Substitutions in a minibinder against pyridoxine/pyridoxamine 5'-phosphate oxidase

The target is pyridoxine/pyridoxamine 5'-phosphate oxidase, with the sequence: MDKTVADLRKDYTLEGLSELEVDLNPFIQFKKWFDQALAGQLPEPNAMTLATVTPDGKPSARMVLLKDFDERGFAFFTNYNSRKGQELAENPLAALVFWWAELERQVRICGYVEKVSETESDQYFDTRPPNSRLGAWVSNQSEVIESREVLERRMQEFYSKYENQEIPRPPHWGGLRVIPTEIEFWQGRSSRLHDRLLYSRLDNGTWKIDRLSP

The starting 72-residue minibinder has the sequence: HLTAFEFWRYAVEFADEAAARTGSKDAMIFLALFGGNPDSDFLETPEGRLVLAELKASPLYDEFLAFAERKR

Predicted structure:
Amino acid sequence: MDKTVADLRKDYTLEGLSELEVDLNPFIQFKKWFDQALAGQLPEPNAMTLATVTPDGKPSARMVLLKDFDERGFAFFTNYNSRKGQELAENPLAALVFWWAELERQVRICGYVEKVSETESDQYFDTRPPNSRLGAWVSNQSEVIESREVLERRMQEFYSKYENQEIPRPPHWGGLRVIPTEIEFWQGRSSRLHDRLLYSRLDNGTWKIDRLSP
Amino acid sequence: HLTAFEFWRYAVEFADEAAARTGSKDAMIFLALFGGNPDSDFLETPEGRLVLAELKASPLYDEFLAFAERKR
Repeated sequence: MDKTVADLRKDYTLEGLSELEVDLNPFIQFKKWFDQALAGQLPEPNAMTLATVTPDGKPSARMVLLKDFDERGFAFFTNYNSRKGQELAENPLAALVFWWAELERQVRICGYVEKVSETESDQYFDTRPPNSRLGAWVSNQSEVIESREVLERRMQEFYSKYENQEIPRPPHWGGLRVIPTEIEFWQGRSSRLHDRLLYSRLDNGTWKIDRLSP
Repeated sequence: HLTAFEFWRYAVEFADEAAARTGSKDAMIFLALFGGNPDSDFLETPEGRLVLAELKASPLYDEFLAFAERKR
């Protein structure tokens, strides 16, 4: 029996979120909610807001795609020379927000940022289609282009260069991981007294769960 | 209509398919602009906006819009 998004929304807003029933491991709890968003056929369940801050406190935010997660954290891929890449290199603090509106759910994550390993970045890059891998060399954000003809010439140059060999990953193309210190699960309720459970990482690597005021 | 995020997602998927199928100048620009960038930050630069405006005037952009509608 296929439940609609509206049926799932009704079920979850009636069921709520109980600190006595959630998984003590927030990554398992996140996977449960992520799998439920996939089952509800939400259009972009892996879309998340990434918030960054400069050393002098100026905030910035944009949408990125979650590509992987496990107990090490939440990974996405970017151009290290982009604004977000530069800000995180200068101040490696970030927040992530998932908003699954159709289920009245939000997940908020705060933590530290580090590059994923070179091997992890190479592995993800190598899954990309060959033309996209070639395009990563042509479309370098650190270069100013004056016309579309510049891009056409670069494409031909790189086709020739890599014609008979594997296309390596450009140094600026790679992954970042948000290593969470806090994760909050938010469930909307029909009563409008929503449930908020905050997981805070403890020094021993386990997690404390607190219920927050709605 | 496509959200900005949907636009970026579908443009990345489209760029590789179009370049493989046609190899046209417009497909090469689509590929460079979208397929090579791991996220949408380039689109917010002055250079990215100018290149996108040129692509919107091409027949390949109409193909992209049809592709995107099939994906929704």

All structures and binding effects described here are computed, and none has been measured.

The first design applies G35→P to the starting sequence, which is the initial template, meaning the best design so far. Binder G35, in helix 2, lightly brushes target R128 and S132. With the proline in place, binding is predicted to be greatly reduced, and the binder cannot be placed with confidence. Proline lacks a backbone NH and restricts the chain, so it may distort the end of this helix.

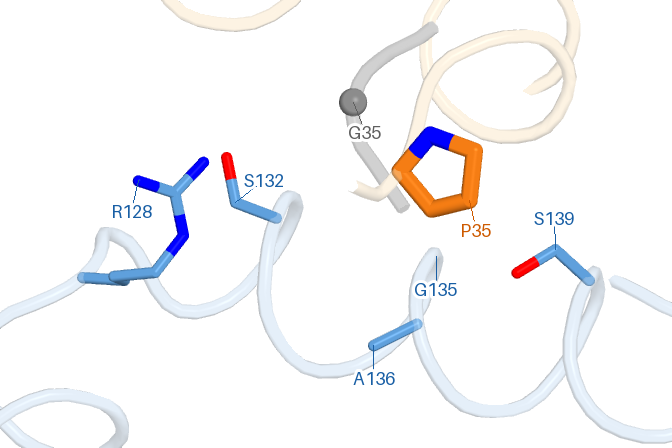
Binder G35→P with target R128, S132, G135, A136 and S139; in close-ups the old side chain is gray, the new one orange and the target residues blue. Here and below, any dashes link polar atoms that lie close in one sampled model; some don't hold up in repeat predictions, and the text doesn't count them.

The substitution S40→D changes a serine in binder helix 3 that has no consistent contact with the target. According to the model, it likely diminishes binding. No reliable bound structure emerges, and the contacts do not explain the loss, although a further negative charge between binder D39 and D41 could be unfavorable.

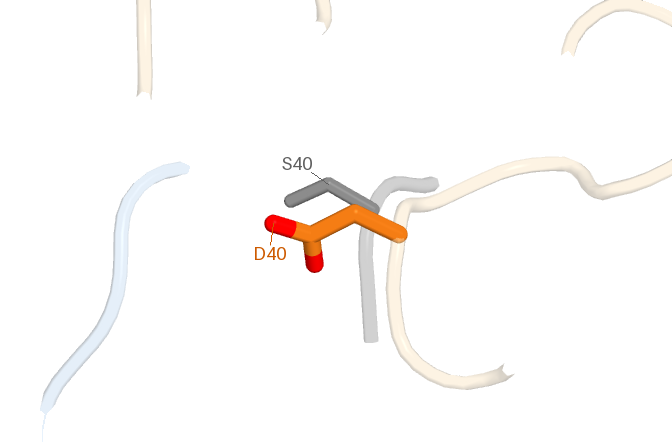
Binder S40→D, with no target residue near enough to be drawn.

In G36→L, leucine replaces the glycine that ends binder helix 2, whose backbone hydrogen-bonds to target W173. Predicted affinity is sharply decreased relative to the template. The binding mode becomes uncertain, plausibly because the backbone lies too close to the target here to accommodate a large side chain.

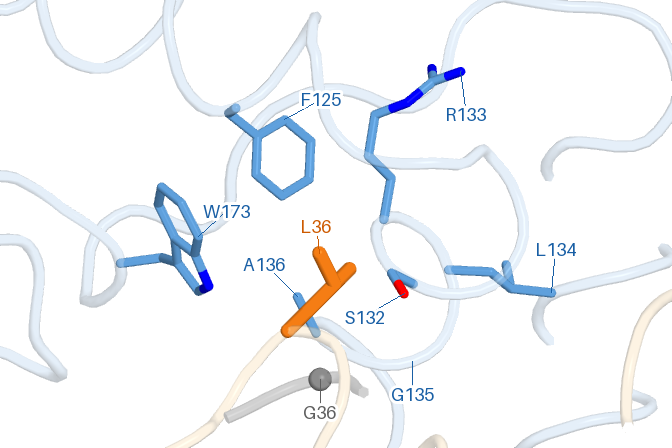
Binder G36→L laid onto the template's pose, with target F125, S132 to A136 and W173.

The G36→A variant puts only a methyl group at the same position next to target W173. It is modelled as neither a stronger nor a weaker binder than the template, which is retained. The alanine keeps the backbone hydrogen bond and rests against target G135 and A136, suggesting that a very small side chain fits but adds little.

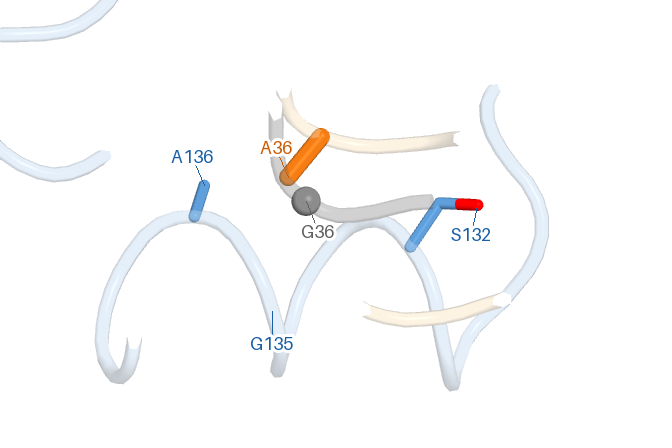
Binder G36→A with target S132, G135 and A136.

The next design, D41→E, lengthens an acidic side chain in binder helix 3. The aspartate lies against target S82, hydrogen-bonds to it and forms a salt bridge with target K84. With this substitution, the computed affinity rises. The glutamate forms salt bridges with target R62 and K84, packs against K84 and hydrogen-bonds to its backbone. Binder W8 also gains contact with target L65, and binder D39 a hydrogen bond to the backbone of target N79. The extra methylene probably positions the carboxylate better within this basic patch. This design becomes the template.

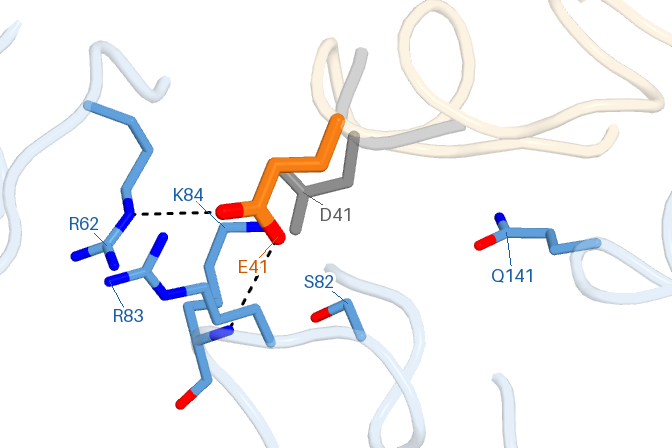
Binder D41→E with target R62, S82, R83, K84 and Q141.

The substitution I29→G removes a side chain in binder helix 2 that sits against target L151 and E152. If tested, it is expected to come out about level with the template, and it is not carried forward. The glycine only grazes target M155, and the salt bridge from binder D26 to target R148 is among the contacts lost, while binder A19 now meets target N131. The isoleucine apparently contributes little overall.

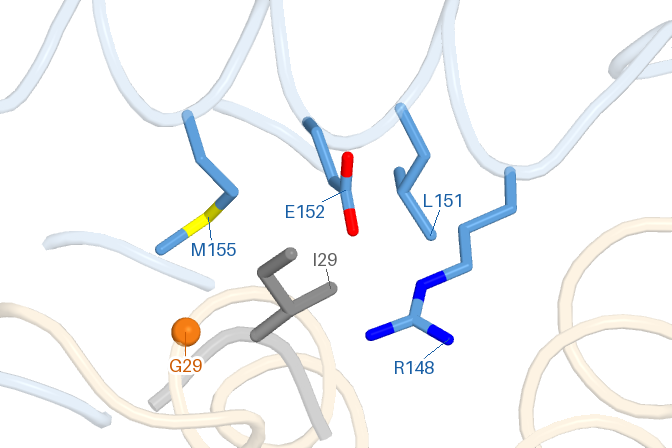
Binder I29→G with target R148, L151, E152 and M155.

The E41→R/E54→V design alters two acidic binder residues. E41 pairs with target R62 and K84, while E54, in helix 4, lies along target R148 and forms a salt bridge with it. With both substitutions applied, predicted binding is severely reduced, and no dependable complex is obtained. Arginine would bring positive charge into a basic patch, and valine cannot form a salt bridge. Either could be responsible, since neither is examined alone.

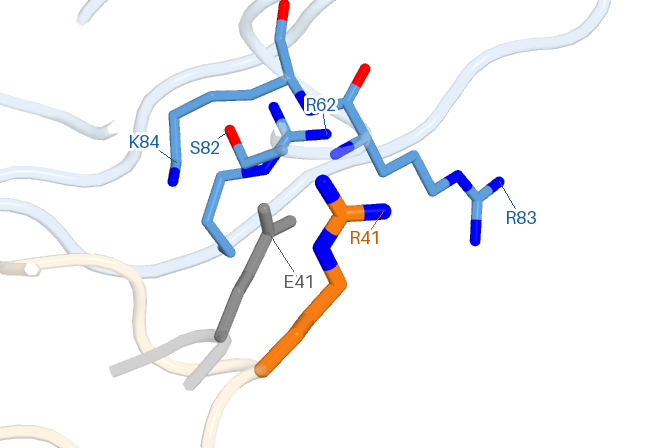
Binder E41→R laid onto the template's pose, with target R62, S82, R83 and K84.

In F42→S, a small polar residue replaces an aromatic ring in binder helix 3 that rests on target Q141. The model indicates that this likely weakens binding. The variant has no well-defined placement on the target. The ring may be needed to cover Q141, to support the binder's own fold, or both.

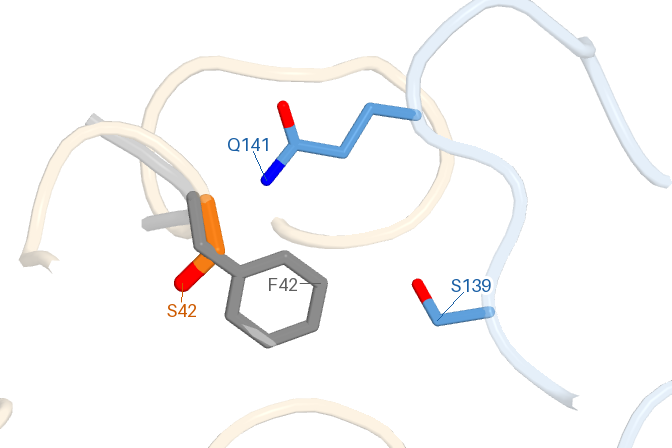
Binder F42→S with target S139 and Q141.

The I29→F design exchanges the binder isoleucine that touches target L151 and E152 for an aromatic residue. Modelled affinity is increased relative to the template. The phenylalanine keeps those neighbors and extends to target R148 and M155, and binder L50 also settles against R148. Some contacts lapse, including that of binder L33 with target S139, and binder E47 comes near the like-charged target E143. Since glycine and isoleucine fare similarly here, the gain probably comes from the ring covering surface that isoleucine reaches poorly. F29 joins E41 in the template.

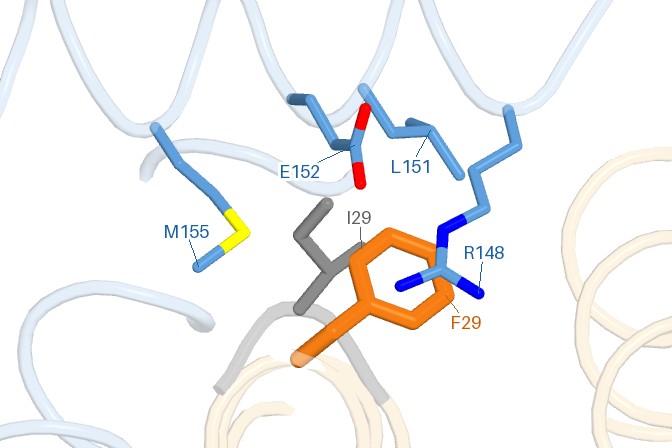
Binder I29→F with target R148, L151, E152 and M155.

The A32→S variant adds a hydroxyl to an alanine in binder helix 2 that contacts target M155. It is predicted to bind about as well as the template, which keeps its alanine. The serine still touches M155 and hydrogen-bonds to the backbone of target N131, but the backbone of binder M28 loses its hydrogen bond to N131. The two changes may roughly cancel.

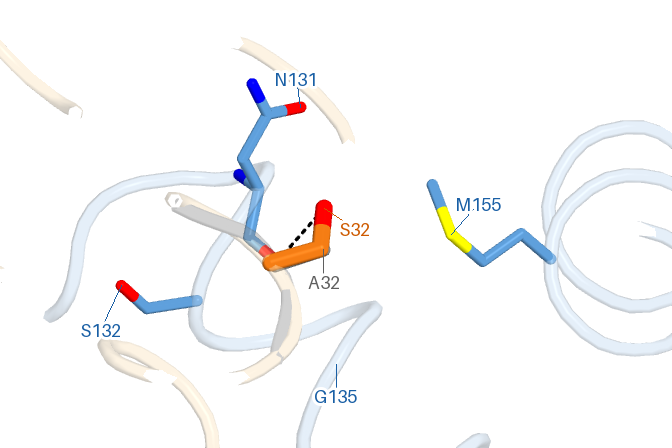
Binder A32→S with target N131, S132, G135 and M155.

In L31→A/F42→Y, a leucine in binder helix 2 that lies against target N131 is shortened, and the binder ring on target Q141 acquires a hydroxyl. With this pair, the predicted affinity rises. Each new residue keeps its predecessor's partner. Nearby, binder L33 now packs against target V138 and S139, and the backbone of binder G35 hydrogen-bonds to target S132, while hydrogen bonds from binder M28, G36 and E41 to target N131, W173 and S82, respectively, disappear. Helix 2 may be seated a little differently, but the benefit cannot be assigned to either substitution. Both enter the template.

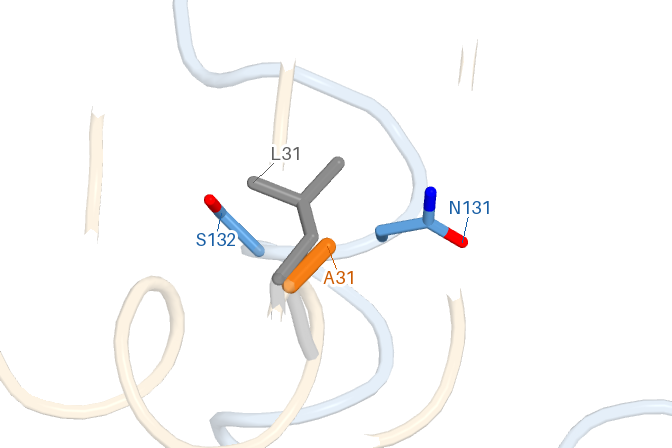
Binder L31→A with target N131 and S132.

The substitution R9→H lies in binder helix 1, where the arginine touches target E44 and L65 and forms a salt bridge with E44. In a test, it would be expected to finish roughly even with the template, so R9 stays. The histidine gives up L65 but remains against E44 and hydrogen-bonds to it, which may be an adequate replacement for the charge pair.

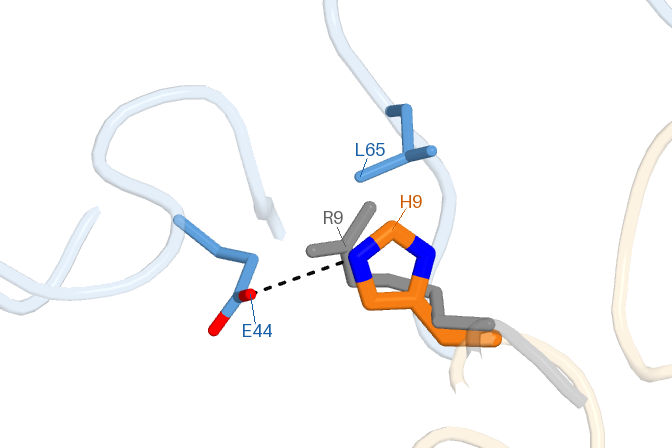
Binder R9→H with target E44 and L65.

The P46→A/E47→Q design changes adjacent residues in binder helix 4. P46 contacts target V144, while E47 lies against target S139, I145 and L151 and hydrogen-bonds to S139 and the backbone of target N140. With these applied, binding is predicted to be reduced. The alanine makes no lasting contact, and the glutamine stays beside S139 and L151 without the hydrogen bonds. Binder N37 and Y42 also lose interactions with target Q141, although binder G36 regains its bond to target W173. A carboxylate may be the better acceptor for this loop, and proline may steady the start of the helix, but their effects are not separated.

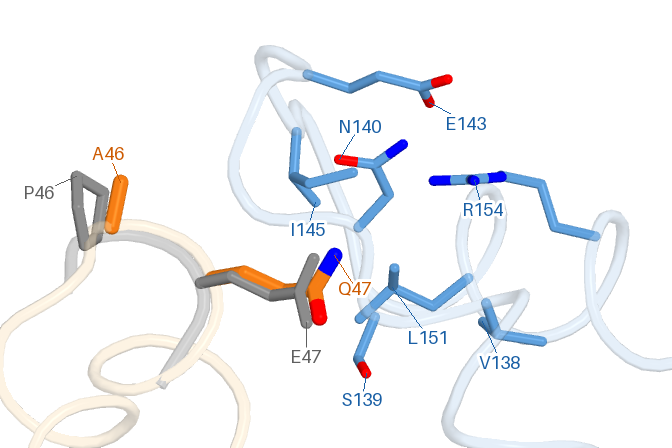
Binder P46→A/E47→Q with target V138, S139, N140, E143, I145, L151 and R154.

In F29→I/L50→A, two hydrophobic binder side chains become smaller. F29 spans target R148, L151, E152 and M155, and L50, in helix 4, sits against target I145, S147 and R148. Computed affinity is greatly decreased relative to the template. The isoleucine no longer reaches M155, the alanine has no stable partner, and the binder shifts on the target. Binder A31 and L33 lose contacts, while binder F5, K25 and M28 gain others. The earlier comparison at position 29 suggests that isoleucine accounts for part of the loss, and shortening L50 probably loosens the same region further.

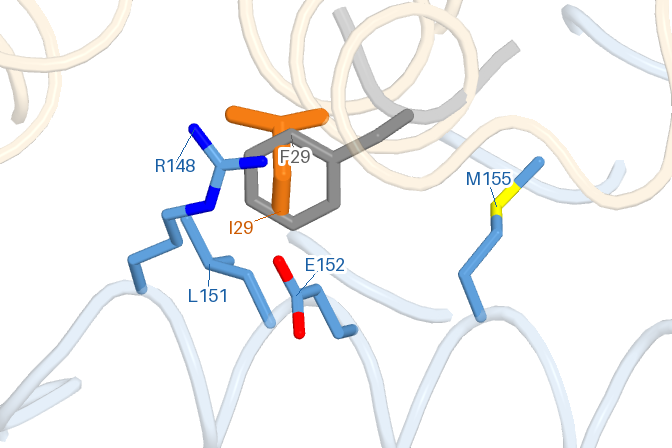
Binder F29→I with target R148, L151, E152 and M155.

The G36→H variant is built on a template in which binder G36 makes only glancing contact with target S132, G135, A136 and W173. It is modelled as much the weaker binder. The histidine merely skims S132, binder N37 loses its hydrogen bonds to target S139 and Q141, and binder L33 parts from S139. As with leucine, the likely cause is bulk that keeps the end of helix 2 from approaching the target.

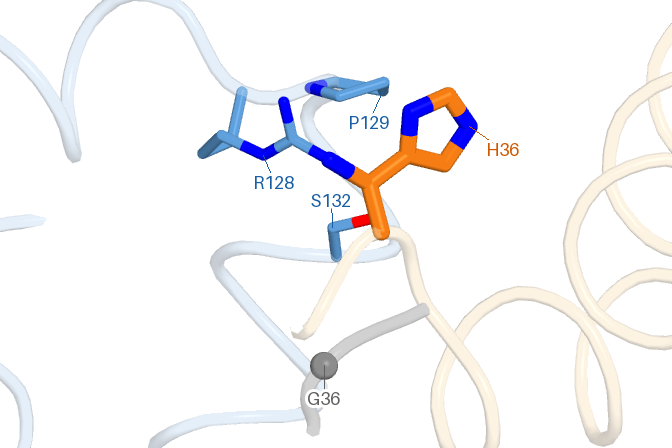
Binder G36→H, with the template laid onto the variant's pose, beside target R128, P129 and S132.

The P38→W/E41→D design replaces a binder loop proline that nestles against target F77, T78 and W173, and shortens the glutamate paired with target R62 and K84. With these substitutions, the expected affinity falls. The tryptophan keeps W173 but trades F77 and T78 for target Y124 and R128. The aspartate retains the salt bridges, yet loses the packing and backbone hydrogen bond at K84. This agrees with the earlier preference for glutamate and suggests that reach matters as well as charge. The tryptophan's own effect remains unresolved.

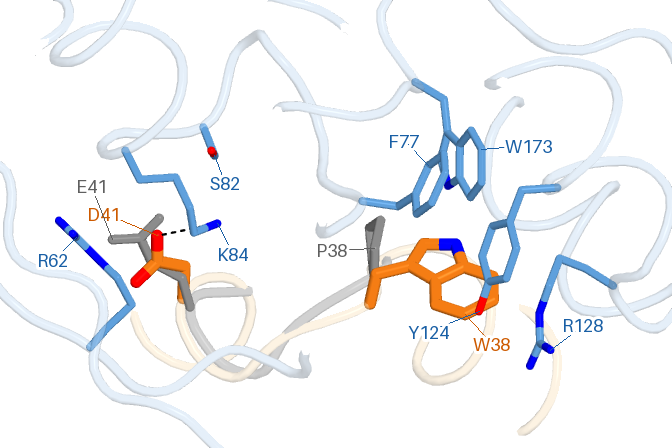
Binder P38→W/E41→D with target R62, F77, S82, K84, Y124, R128 and W173.

The best design overall carries I29→F/L31→A/D41→E/F42→Y and is predicted to bind far better than the start, with a confidently modelled interface. Its sequence is: HLTAFEFWRYAVEFADEAAARTGSKDAMFFAALFGGNPDSEYLETPEGRLVLAELKASPLYDEFLAFAERKR

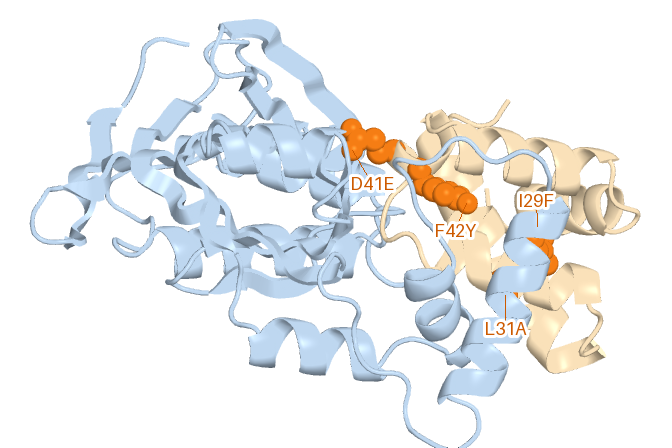
The whole final complex, with the target in pale blue, the binder in pale orange and the side chains that differ from the start as orange spheres.

Taken together, the predictions favor a binder that meets this target's basic residues with acids and covers its R148 to M155 helix with large hydrophobic side chains. The clearest preferences are glutamate at binder position 41, facing target R62 and K84, and phenylalanine at position 29, lying across that helix. An aromatic residue at binder position 42 suits target Q141, with tyrosine favored in combination with alanine at 31. Paired substitutions also support keeping binder P46 and E47 against the target's S139 to I145 loop, and binder L50 and E54 beside target R148. The modelled interface further rests on binder F5 and W8 against target L65, a hydrogen-bond donor at binder position 9 for target E44, and the binder loop, where N37 reaches target S139 and Q141, P38 sits on target F77 and W173, and D39 pairs with target K84.

The predictions favor keeping the end of binder helix 2 small, with glycine at 35 and glycine or alanine at 36. They disfavor proline at 35, bulky residues at 36, aspartate at 40 and serine at 42, as well as replacing the acids at 41 and 54 together or trimming the side chains at 29 and 50 together.